Scientist: An isoleucine on a target helix sits in a greasy strip bordered by acidic side chains. The target is a bacterial bAvd-like domain-containing protein, and the design facing that strip is a 64-residue minibinder.

Target sequence: MRYEELPVFRDVHELTLKICDMTQNFRRDYKYTLGEDMRRDCLKMMRGIYKVNRARDKALYFDEFLDDFELLKMEVRICGDLKLLSVSQQGSIIEMMDKIGKQIRGWRKSSLLARVSSVTADESEQ

Starting binder: SEILRRAAEALAAAKSDPERYNIWRQAYGQIQAKYSSNSGDSRSKLLYEIKILYDRLSAAIKAN

Predicted structure:
């Protein structure tokens, strides 16, 4: 499956667009510092999904994605501390991030099961 | 670590939240450079130090 068709990629892309939209409204003190850092981290996450999808051994790339994801979560919390996001905006982003986290855990489990199922399917013509 | 100590001193001296964020950003960049090997241990240490740095930033913002 192409990485663009993955549900988790679509959700990270949607999160990226949301982050870009919100950060363009930041005060000048933060727009090209924290805002730029958040956009860069979102792009790292999108590239991380590409890497996971293409890799045969996915474990390291899942770990790299989750590390970048944790950094973005910290940056979102900094936004809340600095009052750069409304309660509604922060809640919406946290909800999107929770969904992505569940999808990554599910994908990691599914990729292990797909390796087992692939071997079984090759042996069985039923 | 020396980076975390210097950042804590700078945060204590800072007089505005934009200054506090810039201190965090500079220290974050230094921690990233320190752990540039991208080994599994390096990434765990990177995130651990960044979390300490975030906790200190958050505390400094909330104190003002």

How do the two meet?

Colleague: Binder helices 2 and 3 lie over that isoleucine, target Ile78, and its neighbours Leu71, Met74 and Leu82, reaching out to target Asp37, Asp67 and Asp81. All structures and effects on binding here are computed, so they are plausible guesses rather than measurements.

Scientist: What does Ile50Leu/Tyr54Thr do to the binder?

Colleague: Predicted binding is greatly improved, and this variant becomes the baseline. On helix 3, Ile50 only grazes target Leu71 and Met74, whereas leucine settles against Met74. Thr54 gives up the tyrosine's contact with Met74 but stays against target Arg77 and Ile78. Less bulk may let the helix seat better, though neither mutation can be credited alone.

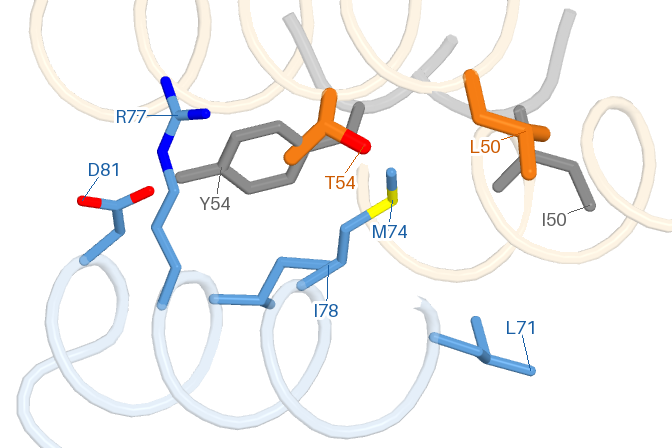
Ile50Leu/Tyr54Thr is shown with old side chains in gray, new ones in orange, and target Leu71, Met74, Arg77 and Ile78 in blue. These views use one predicted model apiece and draw its polar contacts as dashes; the text follows the consensus of the predictions, so the two can differ.

Scientist: And Asp55Gln/Leu57Trp, further along that helix?

Colleague: That pair sharply reduces predicted binding. Asp55 forms a salt bridge with target Arg77, which the neutral glutamine hardly reaches. Leu57 rests on target Ile78, while tryptophan spreads onto Asp81 and Leu82 as well. The lost charge pair, the added bulk or both could be responsible.

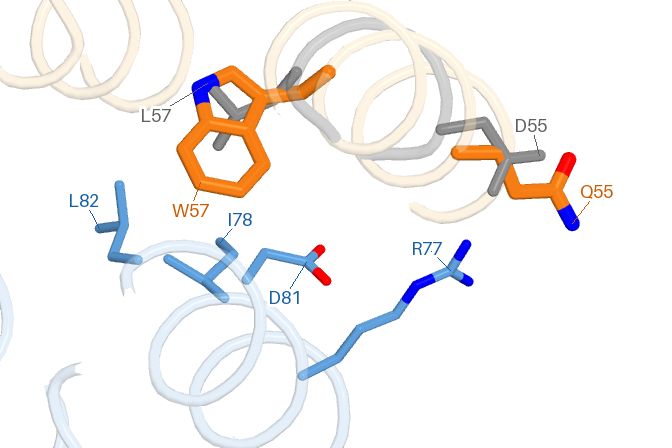
Asp55Gln/Leu57Trp is shown beside target Arg77, Ile78, Asp81 and Leu82.

Scientist: How does Ser58Tyr fare?

Colleague: Predicted binding is reduced. This helix 3 serine hydrogen-bonds to target Asp81, but tyrosine lies against target Arg77 instead. Binder Asp55 loses its salt bridge to that arginine, and binder Leu50 loses target Met74. Binder Trp24 and Tyr28 gain some packing, apparently too little to compensate.

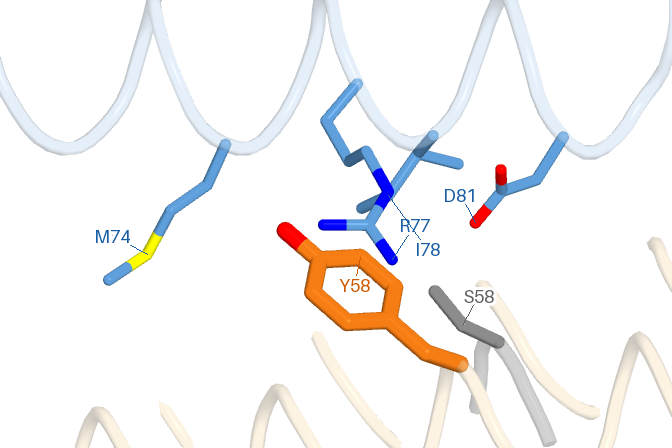
Ser58Tyr appears with target Met74, Arg77, Ile78 and Asp81.

Scientist: What about Ser58Asn at the same position?

Colleague: It also reduces predicted binding. Asparagine keeps a hydrogen bond to target Asp81 and adds packing there, and binder Arg43 gains contact with target Asp63, so the contacts don't explain the drop. Since both replacements are larger than serine, space may be limited here.

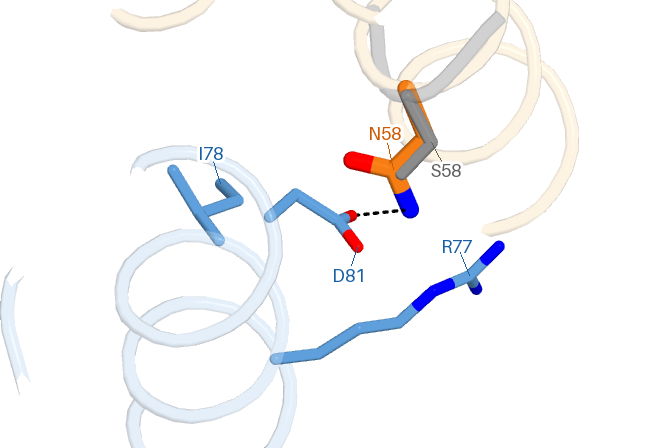
Ser58Asn is drawn near target Arg77, Ile78 and Asp81.

Scientist: On helix 2, what happens with Tyr21Asp?

Colleague: There is a large reduction in predicted binding. The tyrosine lies against target Tyr30, Thr33 and Leu34, hydrogen-bonding to Asp37 and the Leu34 backbone. Aspartate retains only Tyr30, and the binder shifts on the target. A negative charge near target Asp37 may be repelled, on top of the contacts lost.

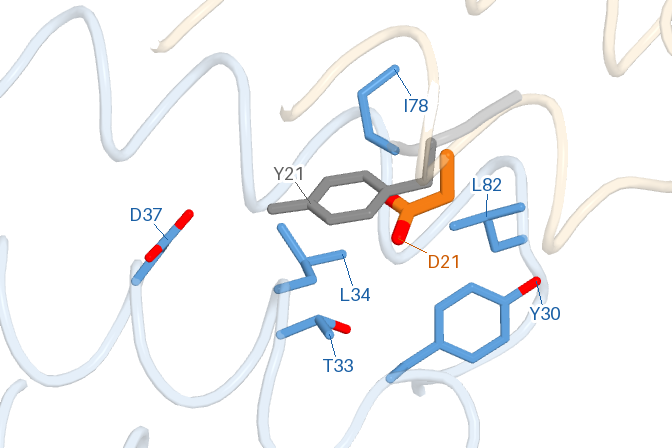
Tyr21Asp is shown among target Tyr30, Thr33, Leu34 and Asp37.

Scientist: What comes of Asp17Glu/Arg25His?

Colleague: Predicted binding is reduced by this helix 2 pair. Either acid at position 17 touches target Leu82. At 25, arginine's salt bridge with target Asp37 gives way to a hydrogen bond from the mostly neutral histidine. The missing charge is the likelier cause, but the variant doesn't isolate it.

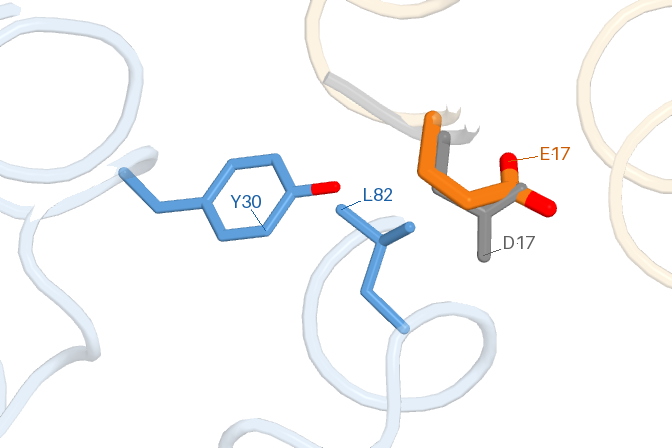
The Asp17Glu mutation is drawn with target Tyr30 and Leu82.

Scientist: And Arg25Met/Ser58Pro, with one mutation on each helix?

Colleague: Predicted binding is greatly reduced. The binder has no reliable placement, so its new contacts can't be read. Methionine cannot make arginine's salt bridge to target Asp37, and proline lacks serine's hydroxyl for target Asp81 and tends to disrupt helices. Either could contribute.

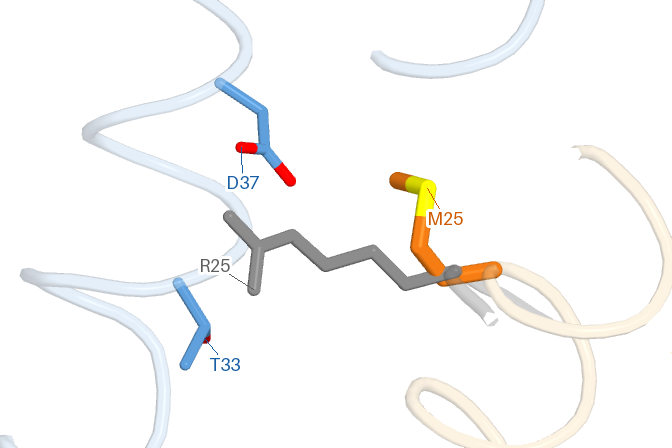
The Arg25Met mutation appears with target Thr33 and Asp37.

Scientist: How does Tyr21Val/Thr54Phe compare with the baseline?

Colleague: Its predicted binding is much reduced. Val21 keeps only target Tyr30, losing the tyrosine's other packing and its hydrogen bonds. Phe54 contacts target Met74 and Glu75 in place of threonine's Arg77 and Ile78. That fits the idea that a ring is too bulky at 54, although valine may share the blame.

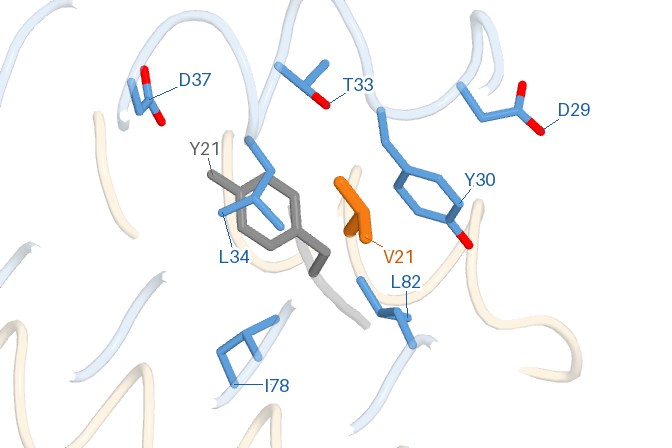
The Tyr21Val mutation is shown near target Tyr30, Thr33, Leu34 and Asp37.

Scientist: What does Asn22Asp do?

Colleague: It leaves predicted binding essentially unchanged, and the baseline stays. Neither side chain at this helix 2 position makes lasting contact with the target, which probably explains why the added charge matters little.

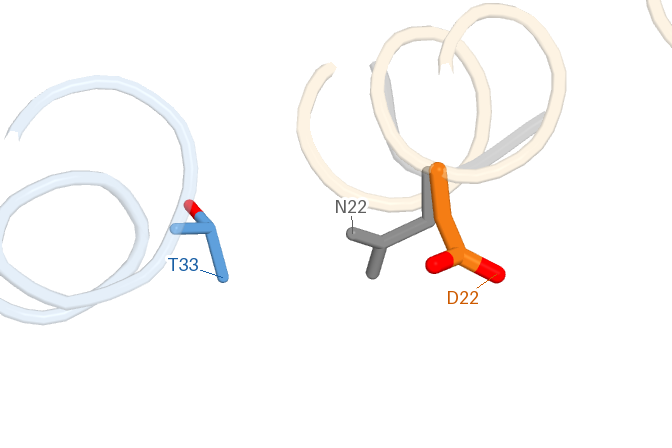
Asn22Asp is drawn with target Thr33.

Scientist: And Leu46Arg, on helix 3?

Colleague: Predicted binding is improved, so Arg46 joins Leu50 and Thr54 in the baseline. Leucine has no stable target partner, while arginine forms a salt bridge with target Asp67. Binder Arg43 also gains packing against target Asp63, though binder Tyr21 loses target Thr33. A long, positive side chain seems to suit this acidic patch.

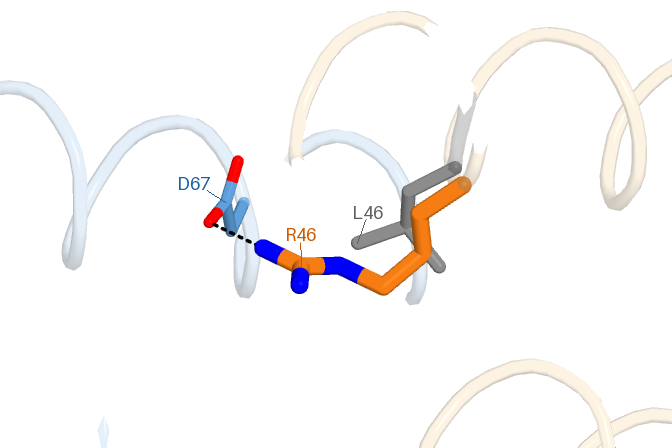
Leu46Arg is shown beside target Asp67.

Scientist: What about Ile61Arg, near the end of the same helix?

Colleague: Here predicted binding is strongly reduced. Isoleucine nestles against target Asp81 and Leu82. Arginine still touches Asp81 and hydrogen-bonds to its backbone, but forms no salt bridge and leaves Leu82. Elsewhere, binder Ser58 gains a hydrogen bond to target Arg77, and binder Pro18 loses target Tyr30. The nonpolar contact with Leu82 is probably worth more than the new bonds.

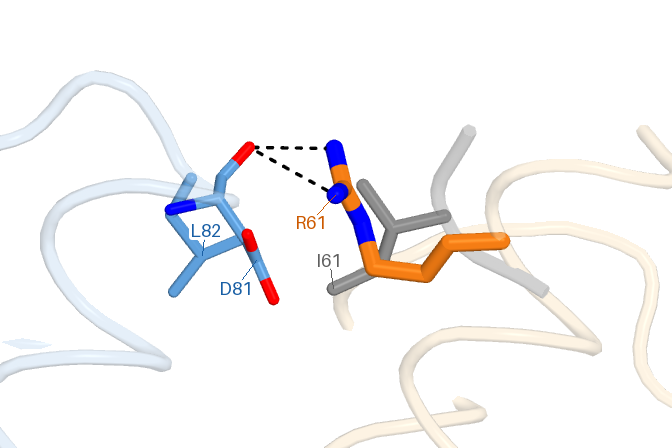
Ile61Arg appears beside target Asp81 and Leu82.

Scientist: How does Pro18Arg turn out?

Colleague: Predicted binding is about the same, so proline stays. Near the start of helix 2, it touches target loop residues Asp29 and Tyr30. Arginine gives up Tyr30 and adds a salt bridge to Asp29, plausibly an even trade.

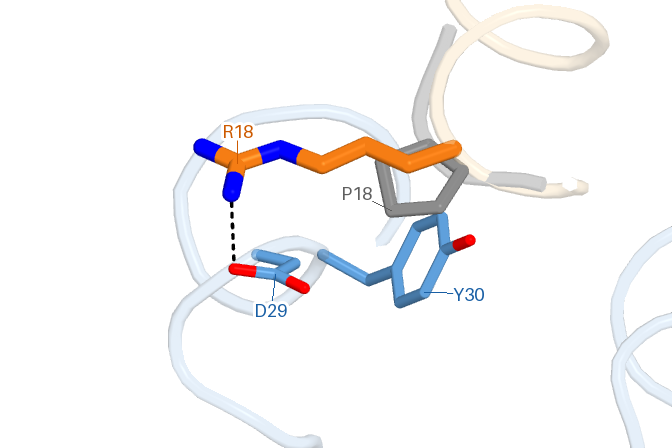
Pro18Arg is drawn with target Asp29 and Tyr30.

Scientist: And Arg25Lys?

Colleague: There is no appreciable change in predicted binding, and the baseline keeps arginine. Both side chains form a salt bridge with target Asp37, and both sit near the like charge of target Arg40. Packing moves from target Thr33 to Asp37. Together with the histidine and methionine variants, this suggests that positive charge matters more here than shape.

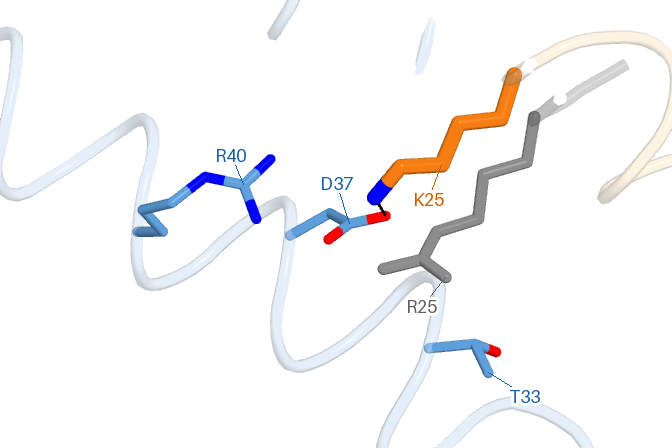
Arg25Lys is shown with target Thr33, Asp37 and Arg40.

Scientist: What happens with Tyr21Ser/Arg43Gln?

Colleague: Predicted binding holds roughly level, and neither mutation is kept. Ser21 retains target Tyr30 but loses Leu34. On helix 3, Gln43 replaces salt bridges to target Asp63 and Asp67 with a hydrogen bond to Asp67, while still touching Asp63. New contacts may compensate: binder Trp24 moves from target Leu71 to Met74 and Glu75, and binder Tyr28 hydrogen-bonds to target Asp37. So the ring at 21 is dispensable in this setting, and its loss alone may not explain the aspartate and valine variants.

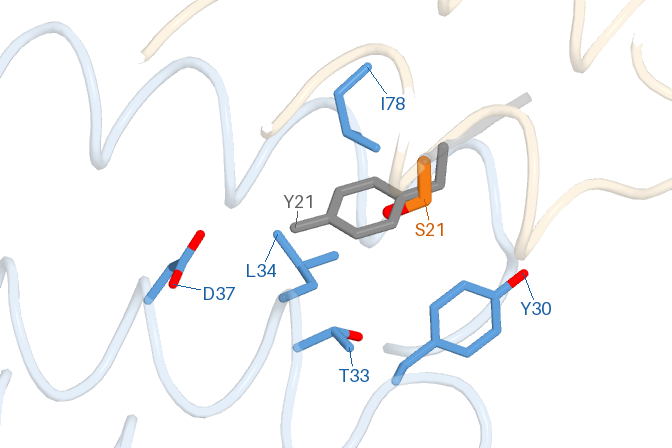
The Tyr21Ser mutation appears among target Tyr30, Thr33, Leu34 and Asp37.

Scientist: What does Tyr28Val do on helix 2?

Colleague: It improves predicted binding and enters the baseline. Both side chains rest on target Leu71, so the visible changes lie elsewhere. Binder Tyr21 leaves target Tyr30 and gains Thr33 and Ile78, while binder Trp24 gains target Glu75. The smaller valine may let the helix settle more snugly.

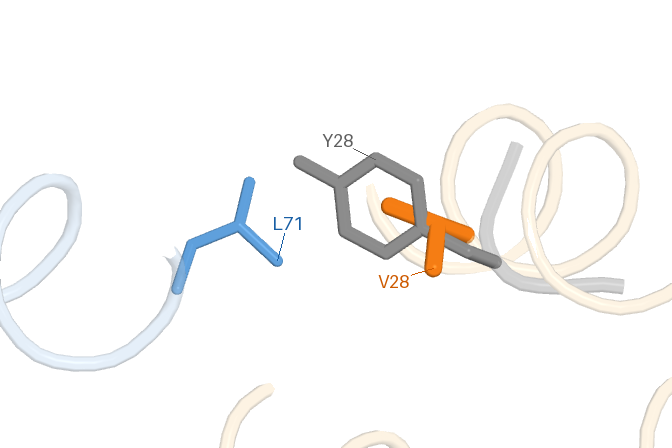
Tyr28Val is drawn beside target Leu71.

Scientist: And Leu57Asp on helix 3?

Colleague: Predicted binding is more or less unchanged, and leucine stays. Leucine sits against target Ile78, which aspartate only brushes. Binder Thr54 also loses its packing against target Arg77 and Ile78, and binder Ser58 loses its hydrogen bond to Arg77. The contacts don't explain why this costs so little.

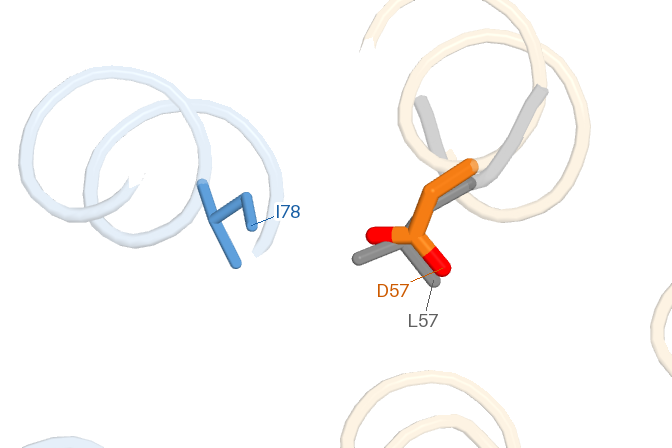
Leu57Asp is shown near target Ile78.

Scientist: Which design comes out best overall?

Colleague: The one carrying Tyr28Val/Leu46Arg/Ile50Leu/Tyr54Thr. Its predicted binding is greatly improved over the start, and its interface is modelled with confidence.

Final binder: SEILRRAAEALAAAKSDPERYNIWRQAVGQIQAKYSSNSGDSRSKRLYELKILTDRLSAAIKAN

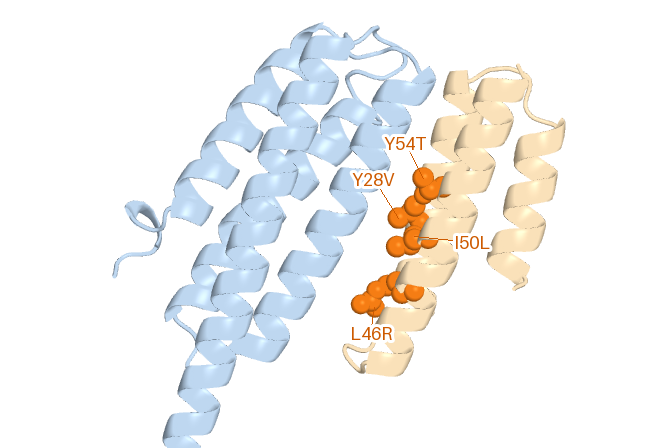
The whole final complex is shown with the target in pale blue, the binder in pale orange and side chains that differ from the start as orange spheres.

Scientist: So what does this target want from a binder?

Colleague: The predictions favor fairly compact side chains along its greasy strip: binder Val28 on target Leu71, the Leu50 and Thr54 pair over target Met74 and Ile78, and nonpolar Ile61 on target Leu82. Binder Trp24 also covers the strip, though no variant changes it. Around the edges, they favor arginine at 46 for target Asp67, arginine or lysine at 25 for target Asp37, and a small serine at 58 for target Asp81. An acid at 55 for target Arg77 may help too.

Binder Tyr21 and Arg43 make extensive contacts but can be replaced together by serine and glutamine, and positions 18 and 22 have some latitude, as does 57 for aspartate. The predictions argue against aspartate at 21, larger residues at 58 and arginine at 61. Less certainly, because they appear only in paired mutations, they also disfavor a ring at 54, tryptophan at 57 and proline at 58.